The target is a VapC family toxin from a type II toxin-antitoxin system in Nostocales, and the sequence shown may be a single domain of it. The site is a largely helical surface, edged by loops and the N-terminus, that mixes hydrophobic side chains with polar and basic ones. The binder is an antibody Fv.

Target sequence: MSDERLFLDTVFIQALLNKRDQYHALARAFLPRVRAAAEVWVTEAVLVEVGNALSAVNRPTAVQFIQQCYNTANLKVVAVDTLLLNRALQLYSDSYLAPLWINHKLVKKSVKL

Starting design: VH: QVQLVQSGAEVKKPGSSVKVSCKASGGSFRLSGFSWVRQAPGQGLEWMGSIFLLDGKINYAQKFQGRVTITADESTSTAYMELSSLRSEDTAVYYCARLGLFPGNHWGQGTLVTVSS VL: DIQMTQSPSSVSASVGDRVTITCRASQGIGYDLNWYQQKPGKAPKLLIYAASKLESGVPSRFSGSGSGTDFTLTISSLQPEDFATYYCQQGEFTWTFGQGTKVEIK

Every structure and every change in binding described here comes from computation on predicted interfaces, with nothing measured. Numbering runs sequentially along each chain, without a standard antibody scheme. Binder residues are labelled heavy or light, and all others belong to the target.

At the outset, CDR-H1 lies against Thr61, Gln64 and Phe65, while CDR-H2 meets Leu16, Leu17, Lys19, His24 and Arg28. CDR-H3 reaches from Arg35 across to Phe65 and Leu75, and the light chain covers the N-terminus and the region around Ala36. Each candidate is made from the working design, the best so far, and compared with it.

The first candidate combines heavy L54N, heavy L101E and light S52M, and predicted affinity decreases sharply. Heavy Leu54 originally rests on Leu16 and Leu17, heavy Leu101 on Leu16 and Phe65, and light Ser52 only grazes Met1. The candidate has no reliable pose, so its contacts are unknown. Placing an amide and a charge against hydrophobic surface is a plausible cost, though no single mutation can be blamed. The starting design stays.

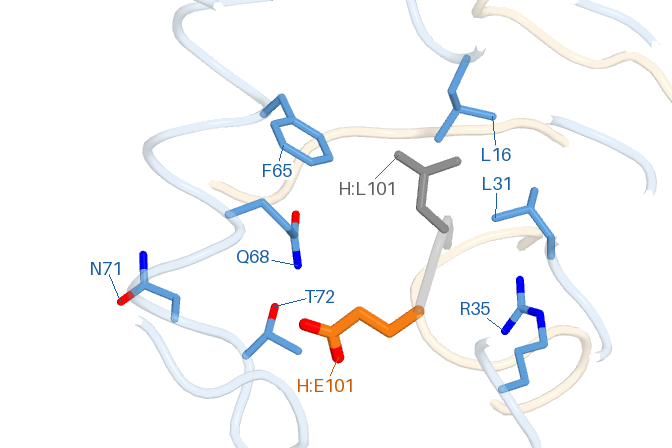
Heavy L101E is laid onto the earlier design's pose near Leu16, Arg35 and Phe65, with the old side chain gray, the new one orange and target residues blue. Only one of the repeated predictions is pictured each time, with dashes for its possible hydrogen bonds; the description keeps to bonds found in a majority of the models.

Heavy D55L with heavy K57E is predicted to be neutral. In CDR-H2, heavy Asp55 touches Lys19, hydrogen bonds to His24 and forms a salt bridge with Arg28, whereas leucine only leans on Arg28. Meanwhile, glutamate at heavy 57 turns a like-charge contact with Arg28 into a salt bridge. The gain and loss may cancel, and the pair is not kept.

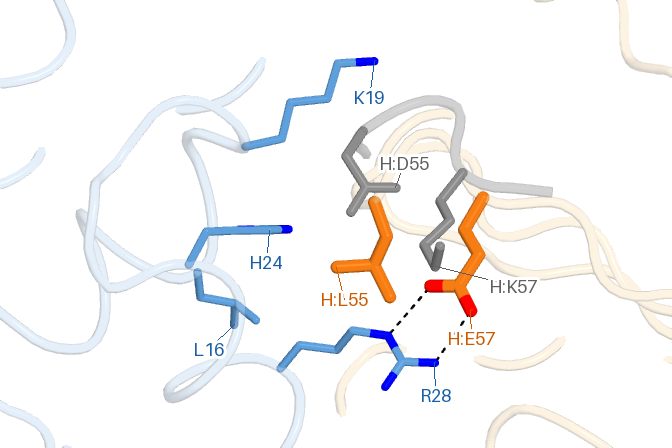
Heavy D55L and K57E are shown with Lys19, His24 and Arg28.

With light Y31F, predicted binding is essentially unchanged. Phenylalanine at this CDR-L1 position lies against Met1 and Ser2 just as tyrosine does, suggesting that the hydroxyl contributes little. The working design retains tyrosine.

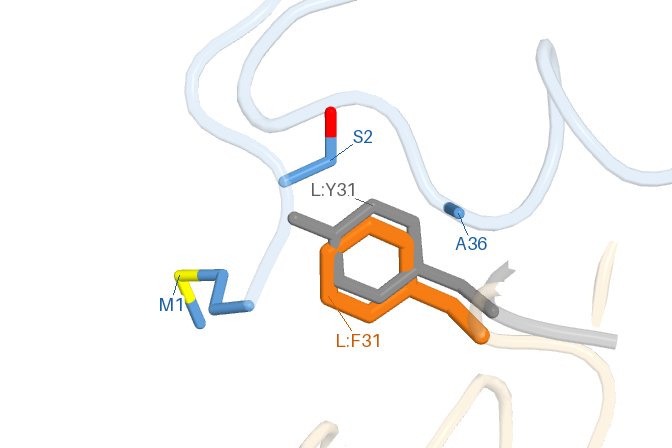
Light Y31F is shown beside Met1, Ser2 and Ala36.

Light Y31M makes predicted binding weaker. Methionine gives up Met1 and only brushes Ser2. Hydrogen bonds from light Tyr49 to Asn74 and from light Lys53 to the Arg35 backbone also disappear. Together with the phenylalanine result, this suggests that a flat ring supports the N-terminus better than a flexible chain. The mutation is dropped.

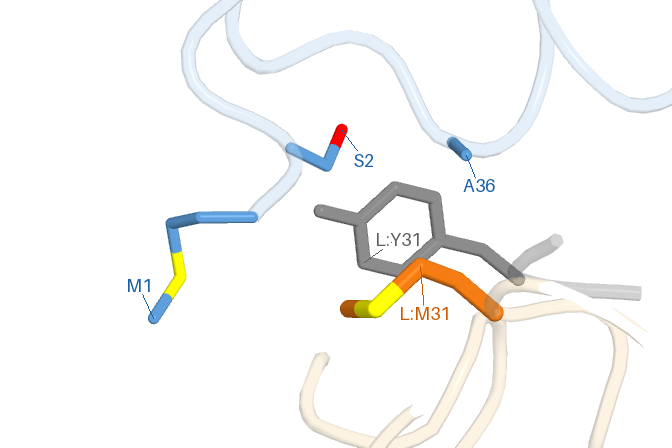
Light Y31M is drawn with Met1, Ser2 and Ala36.

Heavy L54F leaves predicted affinity about the same. The ring keeps leucine's contact with Leu16 but loses Leu17. Nearby, heavy Leu31 gains Gln68, while heavy Ser28 and heavy Arg30 lose their hydrogen bonds to Gln64 and Thr61. The extra bulk seems to rearrange contacts without a net benefit, so leucine remains.

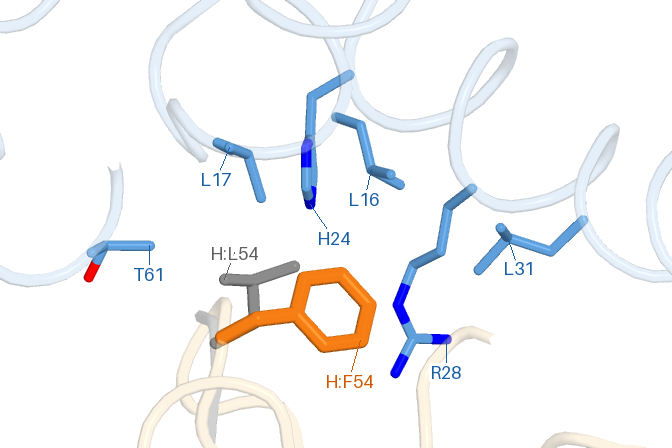
Heavy L54F is shown near Leu16 and Leu17.

Heavy F102E is predicted to be strongly deleterious. The original CDR-H3 phenylalanine nestles among Phe65, Gln68, Thr72 and Leu75, and its backbone hydrogen bonds to Arg35. With glutamate, no dependable pose emerges. The likely explanation is that a carboxylate cannot replace the ring's packing and is costly to remove from water, even with an arginine nearby. Phenylalanine stays.

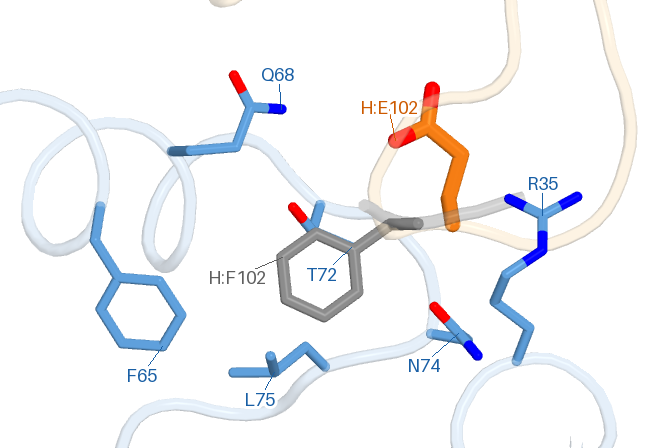
Heavy F102E is shown among Arg35, Phe65, Gln68, Thr72 and Leu75.

With heavy P103T, predicted affinity increases greatly. Proline only skims Arg35 and Asn74, and threonine only skims Arg35, so direct contacts do not explain the gain. Next door, heavy Phe102 picks up Val34 while losing Gln68 and its backbone hydrogen bond to Arg35. Farther off, light Ser52 gains a hydrogen bond to the Met1 backbone. Removing proline's backbone constraint may let CDR-H3 settle more favorably. This candidate becomes the working design.

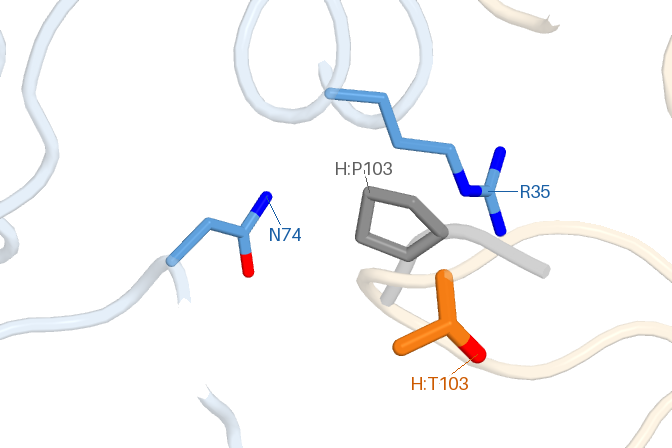
Heavy P103T is shown near Arg35 and Asn74.

Light T94A is predicted to be neutral. Neither threonine nor alanine at this CDR-L3 position makes lasting contact with the target, which fits the lack of effect. It is not carried forward.

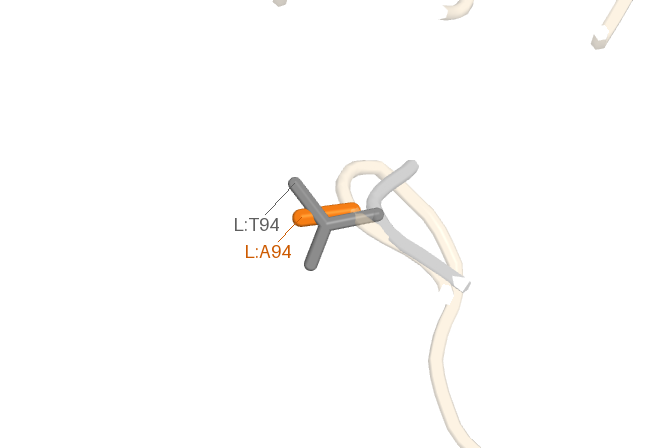
Light T94A is shown with no target residue close enough to draw.

For heavy G33S, heavy L101F and light E92D together, predicted binding is stronger. Heavy 33 stays clear of the target as either glycine or serine. Light Asp92 preserves glutamate's contact with Pro32 and its salt bridge to Arg35. In the working design, heavy Leu101 rests on Leu31 and Phe65 and hydrogen bonds to Arg35 through its backbone; phenylalanine keeps all this and also reaches Leu16. Fuller coverage of the hydrophobic patch is a reasonable explanation, although the ring's contribution is not isolated. All three mutations enter the working design.

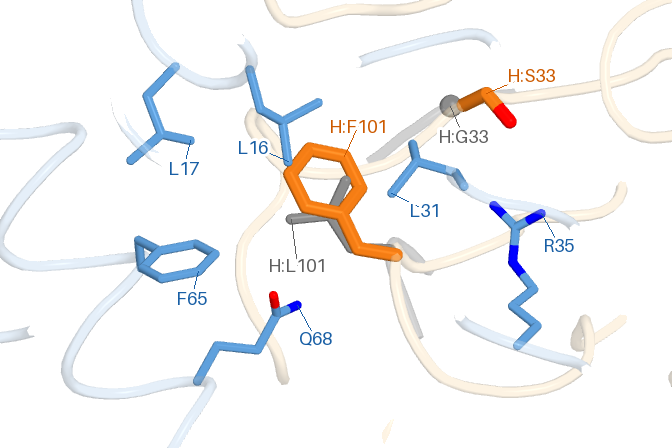
Heavy L101F and G33S are shown with Leu16, Leu31, Arg35 and Phe65.

Heavy L31I brings no appreciable change in predicted affinity. Like leucine, isoleucine sits against Gln64 and Phe65, and it adds packing and a backbone hydrogen bond with Gln68. Neighboring hydrogen bonds to Gln64 also rearrange. Either aliphatic shape appears acceptable, and added contacts evidently need not improve the prediction. Leucine is retained.

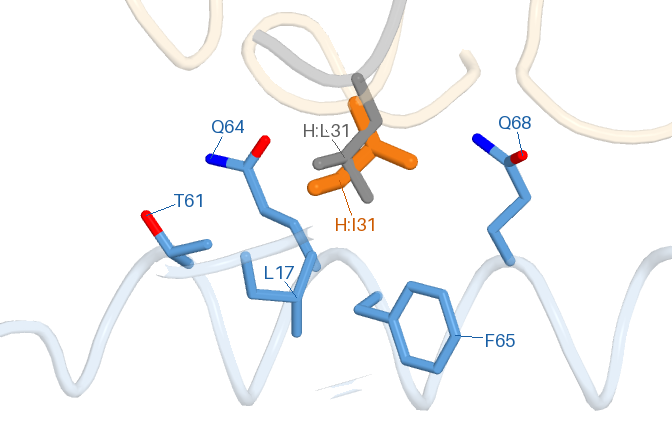
Heavy L31I is shown against Gln64, Phe65 and Gln68.

When heavy D55A accompanies heavy K57E, predicted affinity decreases steeply. Glutamate again bridges to Arg28, but alanine scarcely reaches Lys19, His24 or Arg28, forfeiting aspartate's hydrogen bond and salt bridge. Heavy Phe52 also loses its contact with Leu31. The earlier neutral pairing had leucine at heavy 55, so alanine may leave a gap that leucine partly fills, though the working design has changed in between. Neither mutation is kept.

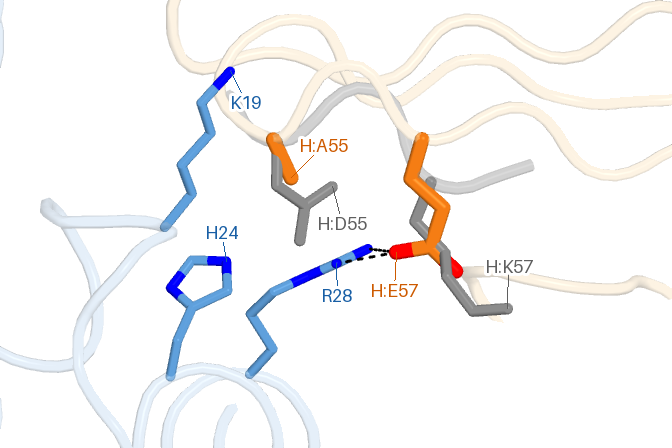
Heavy D55A and K57E are shown with Lys19, His24 and Arg28.

Predicted binding is much weaker with heavy D55Y and light S52L. Tyrosine lies along Lys19, His24 and Arg28 and hydrogen bonds to Arg28 and the Leu16 backbone, but aspartate's salt bridge and hydrogen bond to His24 are gone. Heavy Phe52 loses Arg28 and Leu31, and heavy Lys57 loses Arg28, suggesting that the large ring displaces its neighbors. Light Leu52 touches Met1 and Ser2 but gives up serine's hydrogen bond to the Met1 backbone. Either mutation could contribute, and both are discarded.

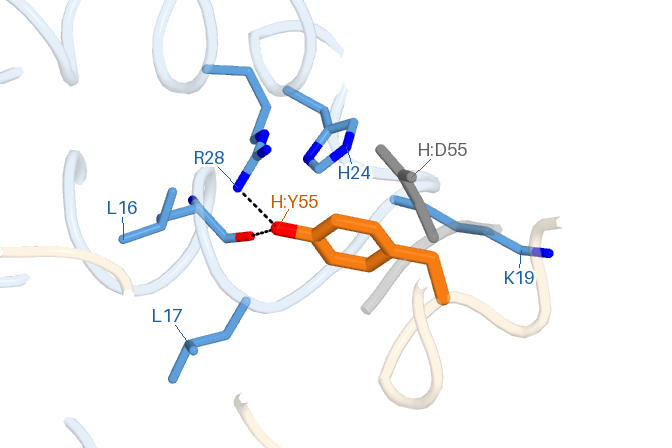
Heavy D55Y is shown among Leu16, Lys19, His24 and Arg28.

Light D32G has a neutral predicted effect. The CDR-L1 aspartate makes only a glancing contact with Pro32, and glycine has no persistent contact, so there appears to be little to lose. The working design is unchanged.

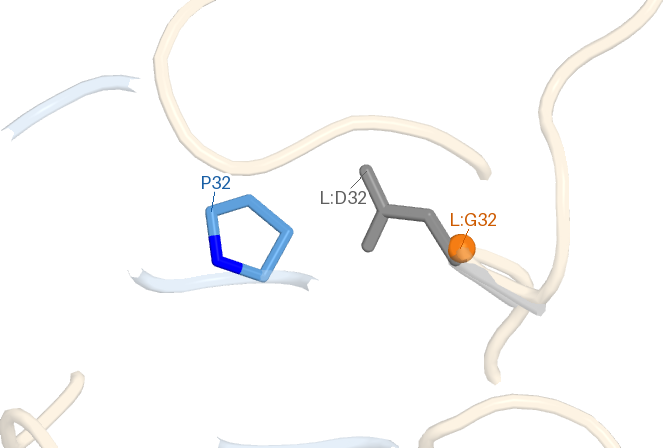
Light D32G is shown near Pro32.

The pairing of heavy D55Y with light D92Q is predicted to be highly deleterious. It removes the charges that let heavy Asp55 pair with Arg28 and light Asp92 with Arg35, and no trustworthy pose is found. Both candidates carrying tyrosine at heavy 55 fare poorly, which casts suspicion on it, but each includes another mutation. Both aspartates stay.

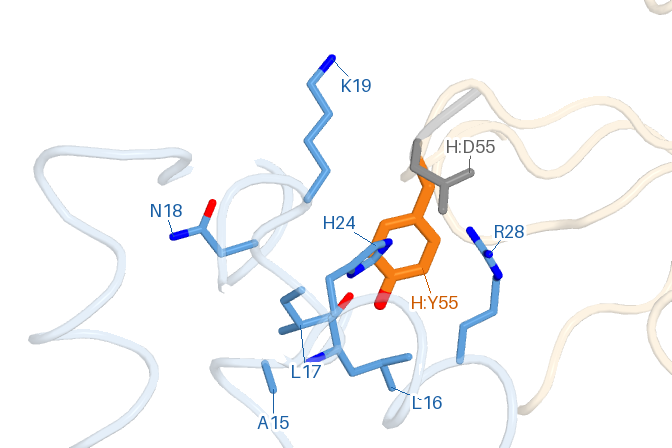
Heavy D55Y is laid onto the earlier design's pose near Lys19, His24 and Arg28.

With heavy L53I and heavy K57D, predicted affinity increases. Heavy 53 has no sustained target contact before or after. At heavy 57, lysine merely lies against Arg28, whereas aspartate adds a salt bridge. Unlike the K57E candidates, this one retains heavy Asp55, which now also presses against Arg28. Flanking the arginine with acids probably helps, although an indirect effect of isoleucine cannot be excluded. Both mutations are carried forward.

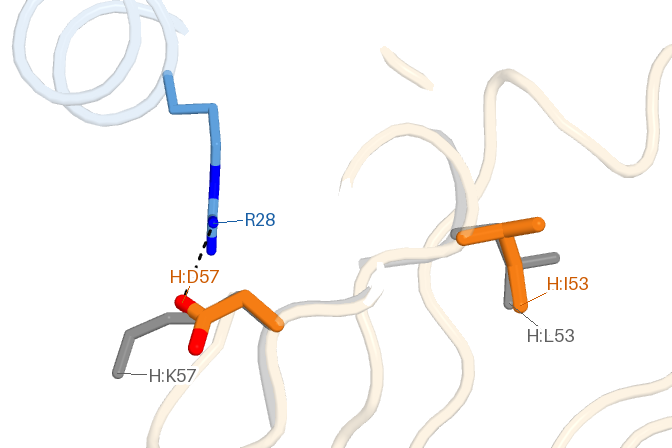
Heavy K57D and L53I are shown with Arg28.

This candidate is the best overall, with a confidently modelled interface and much stronger predicted binding than the start. It carries heavy G33S, L53I, K57D, L101F and P103T, plus light E92D.

Final design: VH: QVQLVQSGAEVKKPGSSVKVSCKASGGSFRLSSFSWVRQAPGQGLEWMGSIFILDGDINYAQKFQGRVTITADESTSTAYMELSSLRSEDTAVYYCARLGFFTGNHWGQGTLVTVSS VL: DIQMTQSPSSVSASVGDRVTITCRASQGIGYDLNWYQQKPGKAPKLLIYAASKLESGVPSRFSGSGSGTDFTLTISSLQPEDFATYYCQQGDFTWTFGQGTKVEIK

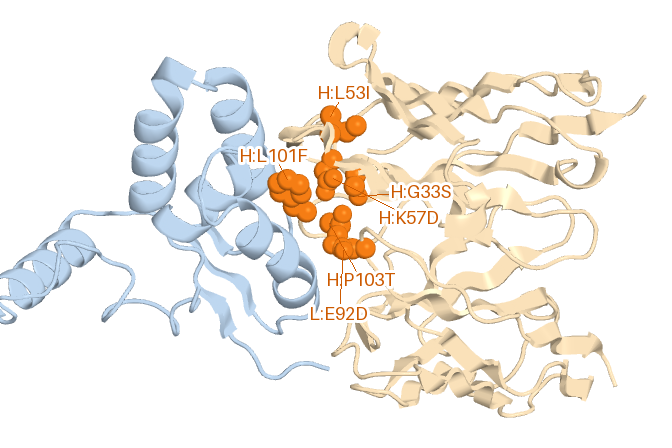
The whole final complex is shown with the target pale blue, the binder pale orange and side chains that differ from the start as orange spheres.

For this target, the predictions favor a hydrophobic CDR-H3 with acidic residues in the neighboring loops. Phenylalanine at heavy 101 covers Leu16 and Leu31, and phenylalanine at heavy 102 sits among Leu8, Val34, Phe65 and Leu75. Threonine is strongly preferred to proline at heavy 103, apparently for indirect reasons. Aspartates at heavy 55 and 57 complement Arg28, while an acid at light 92 and the CDR-H3 backbone hold Arg35. Around the edge, the predictions favor an aromatic ring at light 31 and accept leucine or isoleucine at heavy 31 and leucine or phenylalanine at heavy 54.

They argue against glutamate at heavy 102 and methionine at light 31. On the less certain evidence of combined mutations, they also discourage polar or charged replacements at heavy 54 and 101, a very small or bulky side chain at heavy 55, and removing the acids at heavy 55 and light 92 together.